Researcher: The starting design is an antibody Fv against a flavin reductase from Micromonospora.

Target: MSVPDHGIRLRRSPYRRVSREHVAARPSWRCRVCGAPWPCSPARLALLTEYRGHRTNLLMYLAALMLEAAGQLPPTAAPTLATRFLTWARRPSSPDWHP

Starting design: VH: EVQLVESGGGLVQPGGSLRLSCAASGFTISIGFYNWVRQAPGKGLEWVGEILAVEDWPTTHYAESVKGRFTISRDDSKNSLYLQMNSLKTEDTAVYYCARRNFSPRSSLGPHSYMDPWGQGTTVTVSS VL: DIVMTQTPLSLSVTPGQPASISCKSSQSLLFRGRFSYLNWVLQKPGQSPQRLIYEASNRDSGVPDRFSGSGSGTDFTLKISRVEAEDVGVYYCMQLFGFTTFGQGTKLEIK

How does it sit?

Modeller: All structures and binding outcomes here are predictions, not measurements. Numbering is sequential along each chain, with binder residues marked heavy or light.

The site is mostly helical. Heavy Phe33 and Arg101 rest on target Met60, heavy Phe103 covers target Ala64 and Leu67, and heavy Trp57 meets target Thr87 and Arg90. Light Arg32 forms a salt bridge with target Glu50.

Researcher: Do heavy Ile31Arg, Pro58Asp and Pro111Phe strengthen its hold?

Modeller: Yes, predicted binding strengthens. Heavy Phe111 spans target Met60, Tyr61 and Ala64, where proline reached only Tyr61. Heavy residue 31 moves from target Met66 to Ala70 and Gly71, and heavy residue 58 stops grazing target Arg90. An aromatic ring plausibly suits the hydrophobic patch, but the pose shifts and no substitution is isolated. This becomes the reference, the design that subsequent substitutions build on.

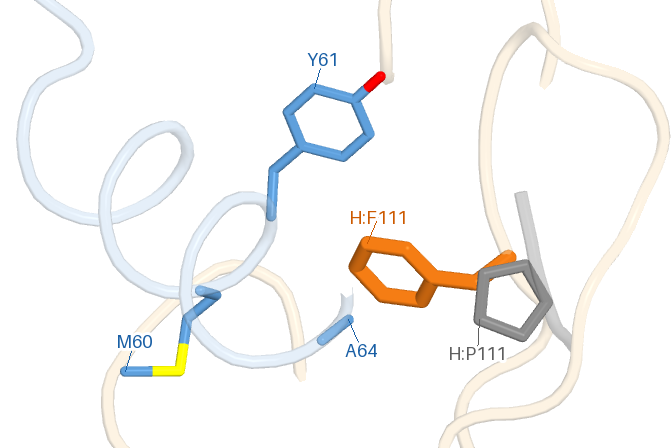
Heavy Pro111Phe, old side chain gray and new orange, by target Met60, Tyr61 and Ala64 in blue, with the old binder laid onto the new pose. Dashes in these pictures mark polar contacts in a single prediction; the discussion ignores those that don't recur across predictions.

Researcher: What would you expect from heavy Phe111Tyr with light Arg32Phe?

Modeller: I would expect much weaker binding. No reliable pose emerges, so the new contacts are unknown. Phenylalanine cannot keep the salt bridge to target Glu50, which may contribute.

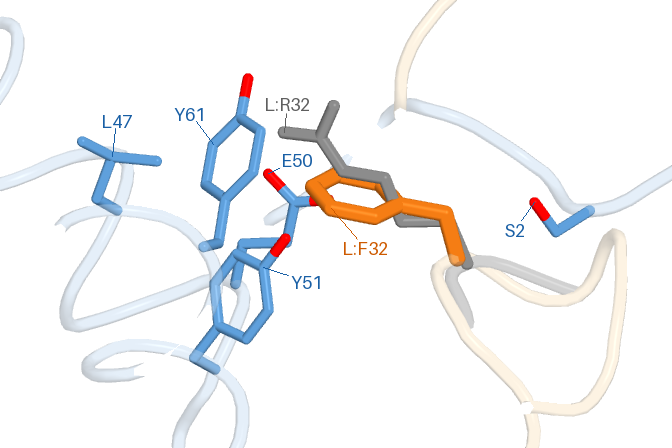
Light Arg32Phe, laid onto the earlier pose, near target Glu50 and Tyr51.

Researcher: How's binding affected by heavy Arg101Asn, heavy Phe111Leu and light Phe97Gln?

Modeller: Negatively, in the prediction. The pose shifts, heavy residue 101 leaves target Met60, and heavy residue 111 loses target Ala64. Light Gln97 hydrogen-bonds to target His54 but gives up the packing and backbone hydrogen bond with target Asn57. The smaller side chains may cover this helix less well.

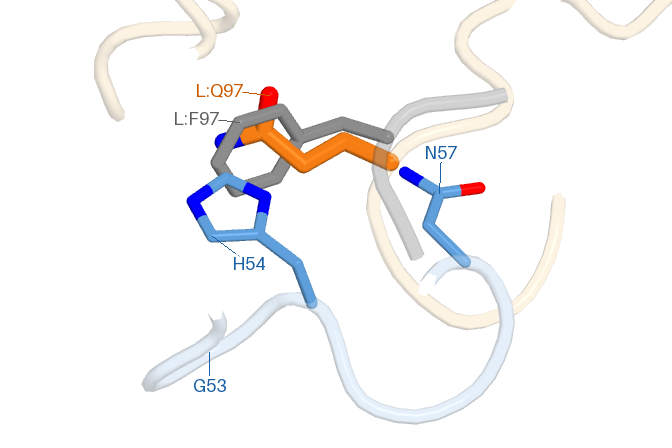
Light Phe97Gln by target His54 and Asn57, with the old binder laid onto the new pose.

Researcher: Is the version with heavy Arg101Tyr and light Tyr37Arg better than the reference?

Modeller: No, it is predicted to be poorer. Heavy Tyr101 still meets target Met60, but light residue 37 loses its faint touch on target Asn57, and light Phe97 loses its backbone bond there. That may outweigh the contacts gained elsewhere on the heavy chain.

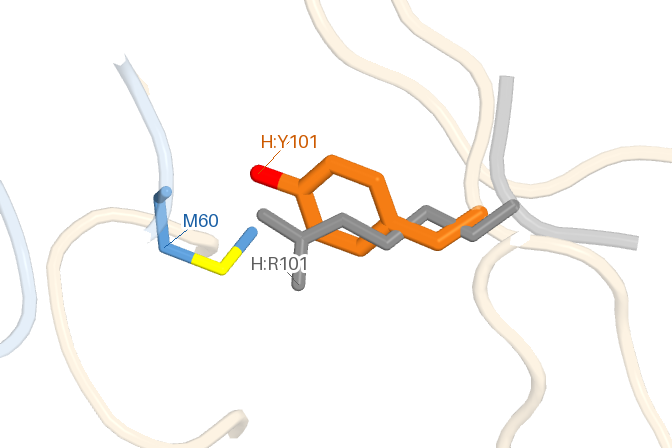
Heavy Arg101Tyr beside target Met60.

Researcher: Do light Leu96Gly and Gly98Ala strengthen the hold?

Modeller: Yes, modelled binding is stronger. Light Ala98 settles against target Thr56, which glycine only brushed, while light Gly96 grazes target Met60 where leucine had no lasting contact. Heavy Phe33 leaves that methionine, but heavy Val54 gains target Leu67 and heavy Trp57 gains target Leu86. Trimming one side chain and adding a methyl nearby may seat the loop better. Both substitutions enter the reference.

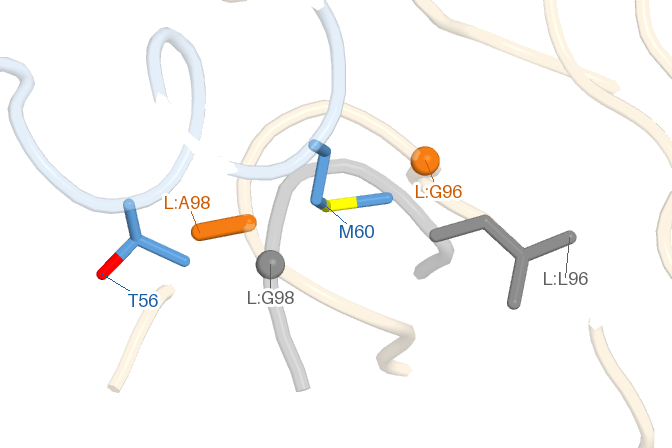
Light Gly98Ala and Leu96Gly with target Thr56 and Met60.

Researcher: What should heavy Gly32Glu with light Phe97Ile do, if anything?

Modeller: Weaken predicted binding greatly. Heavy Gly32 lay at the edge of target Leu67, and light Phe97 lay against target His54 and Asn57. A charge beside leucine or the missing ring could be responsible, but the variant cannot be placed with confidence.

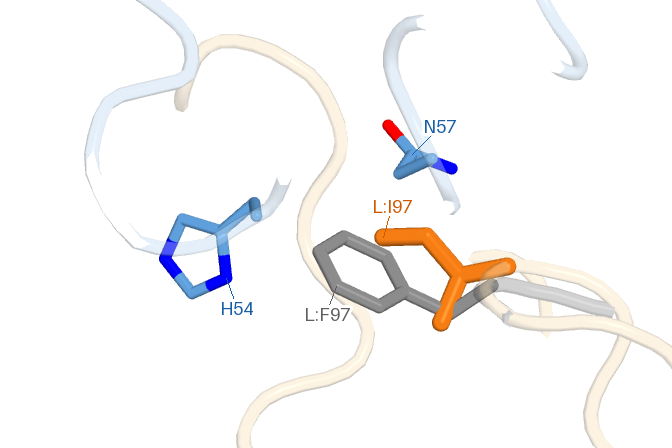
Light Phe97Ile, laid onto the earlier pose, by target His54 and Asn57.

Researcher: How's binding affected by heavy Val54Phe and Leu109Gly?

Modeller: Positively, as computed. Heavy Phe54 keeps valine's contacts with target Met66 and Leu67 and extends to Ala70 and Leu81, plausibly filling a hydrophobic space between helices. Heavy Gly109 skims target Tyr61, where leucine made no stable contact. Heavy Pro105 also gains target Ala64 and Leu65, though heavy Phe33 and Leu52 leave target Leu67. The pair is carried forward.

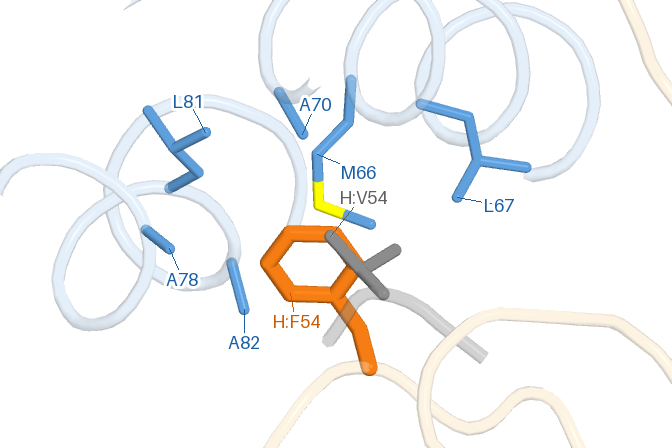
Heavy Val54Phe among target Met66, Leu67, Ala70 and Leu81.

Researcher: Is the version with heavy Arg101Met and Phe111Tyr a better binder?

Modeller: No, it is predicted to be far poorer. Heavy Met101 loses arginine's contact with target Met60, and the pose moves. Heavy Tyr111 keeps target Met60 and Tyr61, so the contacts do not show whether its hydroxyl adds a cost.

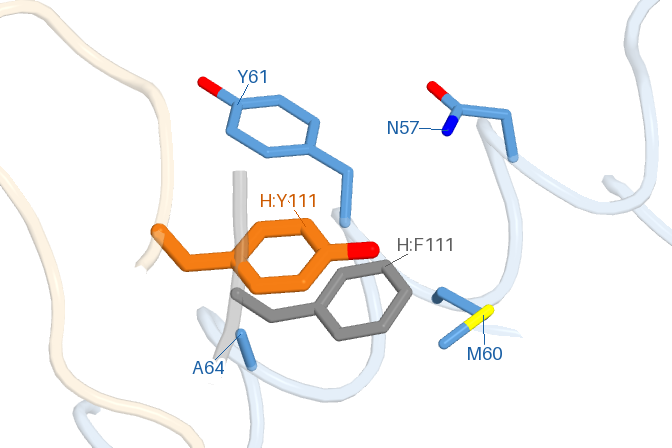
Heavy Phe111Tyr near target Asn57, Met60, Tyr61 and Ala64.

Researcher: Do heavy Arg101Ser and Gly110Arg tighten the hold?

Modeller: No, predicted binding gets much weaker. Heavy Ser101 falls short of target Met60, and heavy Arg110 loses glycine's slight touch on target Tyr61. The binder shifts, gaining target Thr56 and Leu59 contacts while heavy Phe54 leaves target Ala70 and Leu81, apparently a poor exchange.

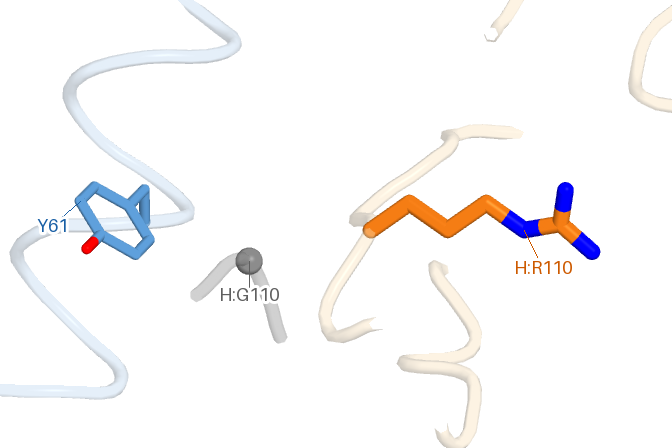
Heavy Gly110Arg beside target Tyr61.

Researcher: What would you expect of heavy Gly110Ile and Phe111Ile?

Modeller: A large drop in predicted binding. Heavy residue 110 stops brushing target Tyr61, heavy residue 111 trades target Met60 for Ala64, and heavy Pro105 comes off target Ala64 and Leu65. Adjacent branched side chains may distort this loop.

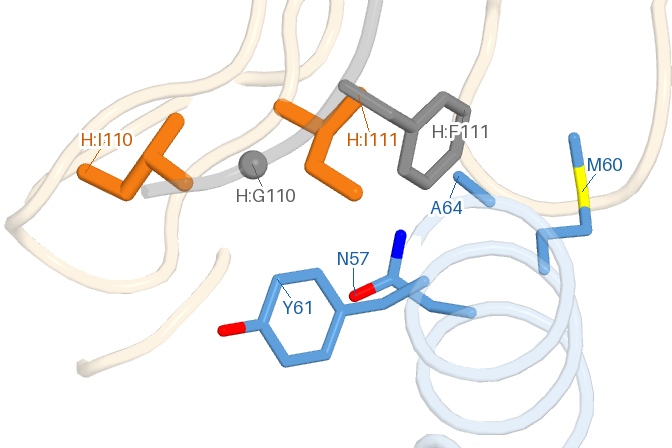
Heavy Phe111Ile and Gly110Ile with target Met60, Tyr61 and Ala64.

Researcher: How do light Phe97Tyr and Ala98Phe affect binding?

Modeller: Very negatively, as modelled. Light Tyr97 keeps target Asn57 but loses His54, while light Phe98 reaches target Asn57 as well as Thr56. The pose changes, with heavy Glu55 leaving target Ala78 and heavy Pro105 leaving target Ala64 and Leu65. Extra bulk here may tilt the heavy chain away.

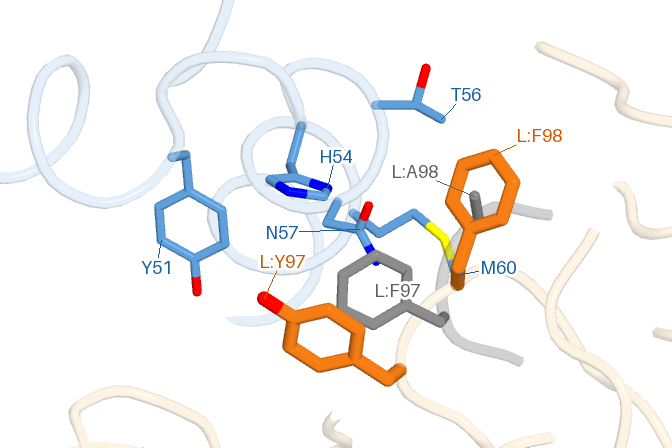
Light Phe97Tyr and Ala98Phe by target His54, Thr56 and Asn57.

Researcher: Does heavy Glu55Pro with light Phe97Arg beat the reference?

Modeller: No, its computed binding is far poorer. Heavy Pro55 loses target Ala78. Light Arg97 keeps the backbone bond to target Asn57 but not the ring's packing there or on target His54, and the pose shifts. That bond alone seems insufficient, though proline may also strain its own loop.

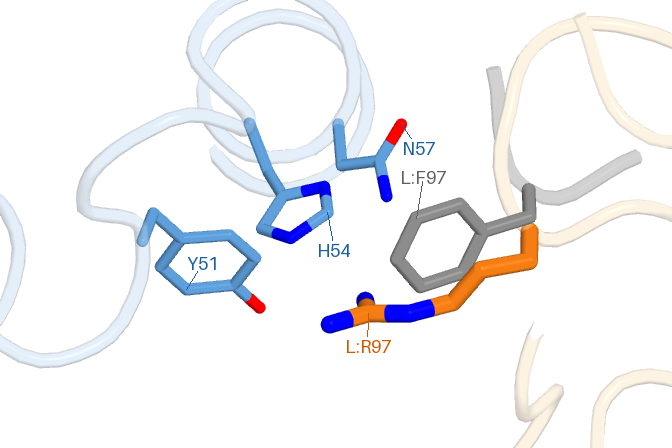
Light Phe97Arg near target Tyr51, His54 and Asn57.

Researcher: Do heavy Trp57Tyr and Phe103Val strengthen binding?

Modeller: Yes, the prediction improves. Heavy Tyr57 retains target Ala82 and Leu86, adds Thr87, and hydrogen-bonds to Arg90, where tryptophan only packed. Tyrosine may suit this partly polar surface. Heavy Val103 keeps target Ala64 while releasing Met60 and Ala63, and heavy Phe33 regains target Leu67. Both substitutions join the reference.

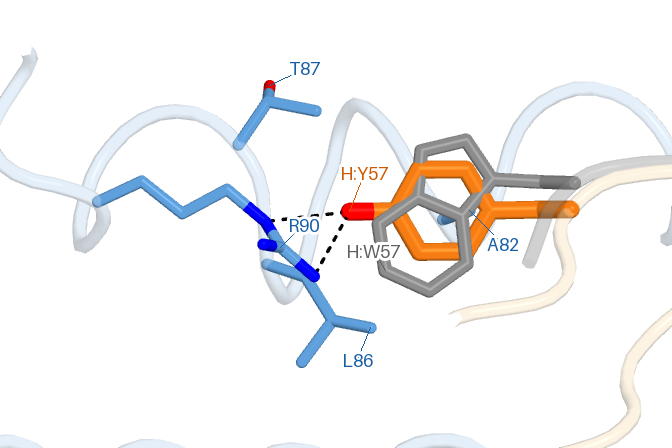
Heavy Trp57Tyr with target Ala82, Leu86, Thr87 and Arg90.

Researcher: What should heavy Glu55Met with light Phe99Ile do?

Modeller: Weaken binding sharply, by the prediction. Light Ile99 only grazes target Thr56, whereas phenylalanine lay against both Thr56 and Trp97. Heavy Met55 adds target Pro79 to Ala78, but heavy Tyr57 loses its hydrogen bond to target Arg90. The losses seem to dominate this round.

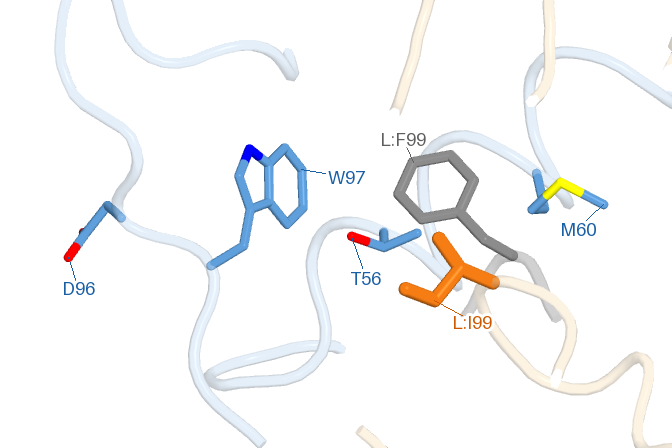
Light Phe99Ile near target Thr56 and Trp97.

Researcher: How's binding affected by heavy Phe33Arg and light Arg32Lys?

Modeller: Very negatively in the prediction, with no dependable pose to inspect. Heavy Phe33 covered target Ala63 and Leu67, probably a poor home for a charge. Light Lys32 stays positive but may not reproduce arginine's bridge to target Glu50.

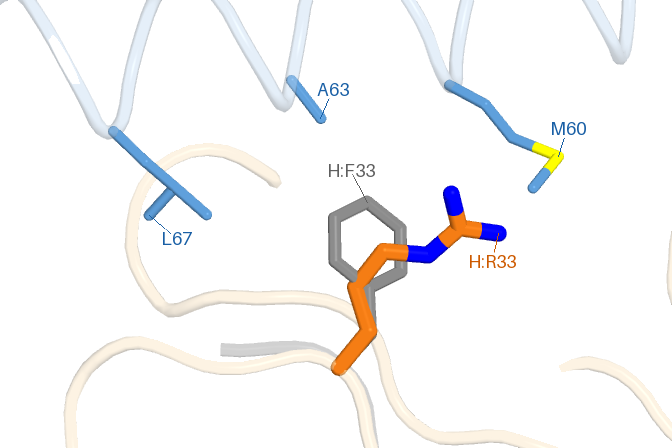
Heavy Phe33Arg, laid onto the earlier pose, by target Met60, Ala63 and Leu67.

Researcher: Which design comes out best?

Modeller: The reference from the heavy Trp57Tyr and Phe103Val round, predicted to bind far better than the start, with a confidently modelled interface. It also carries heavy Ile31Arg, Val54Phe, Pro58Asp, Leu109Gly and Pro111Phe, and light Leu96Gly and Gly98Ala.

Final design: VH: EVQLVESGGGLVQPGGSLRLSCAASGFTISRGFYNWVRQAPGKGLEWVGEILAFEDYDTTHYAESVKGRFTISRDDSKNSLYLQMNSLKTEDTAVYYCARRNVSPRSSGGFHSYMDPWGQGTTVTVSS VL: DIVMTQTPLSLSVTPGQPASISCKSSQSLLFRGRFSYLNWVLQKPGQSPQRLIYEASNRDSGVPDRFSGSGSGTDFTLKISRVEAEDVGVYYCMQGFAFTTFGQGTKLEIK

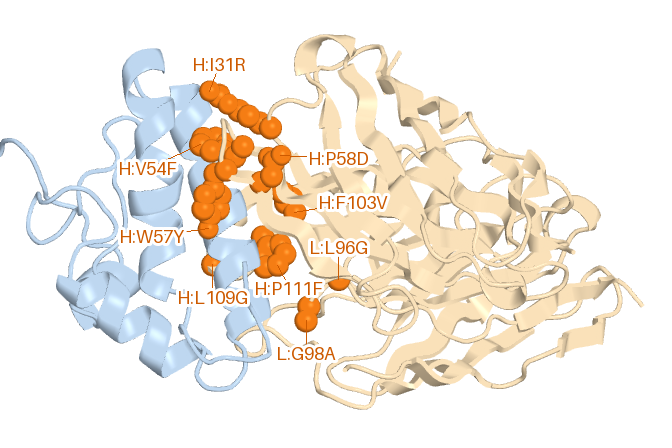
The final complex, target pale blue and binder pale orange, with side chains that differ from the start as orange spheres.

Researcher: What does this target want from a binder?

Modeller: The predictions favor aromatic cover along its helices: heavy Phe111 on target Met60 and Tyr61, heavy Phe33 and Phe54 around target Leu67, light Phe97 on target His54 and Asn57, and light Phe99 on target Thr56 and the loop residue Trp97. Compact side chains fit between them, with light Ala98 at target Thr56 and heavy Val103 and Pro105 at target Ala64. The favored polar links join light Arg32 to target Glu50, heavy Tyr57 to target Arg90, and the backbone of light Phe97 to target Asn57.

They also favor keeping heavy Arg101 against target Met60. Every variant replacing it, heavy Phe111 or light Phe97 fares worse. They discourage bulk at heavy 110 and light 98, and charge at heavy 32 and 33. Because the substitutions always come in groups, each preference for a single position remains an inference.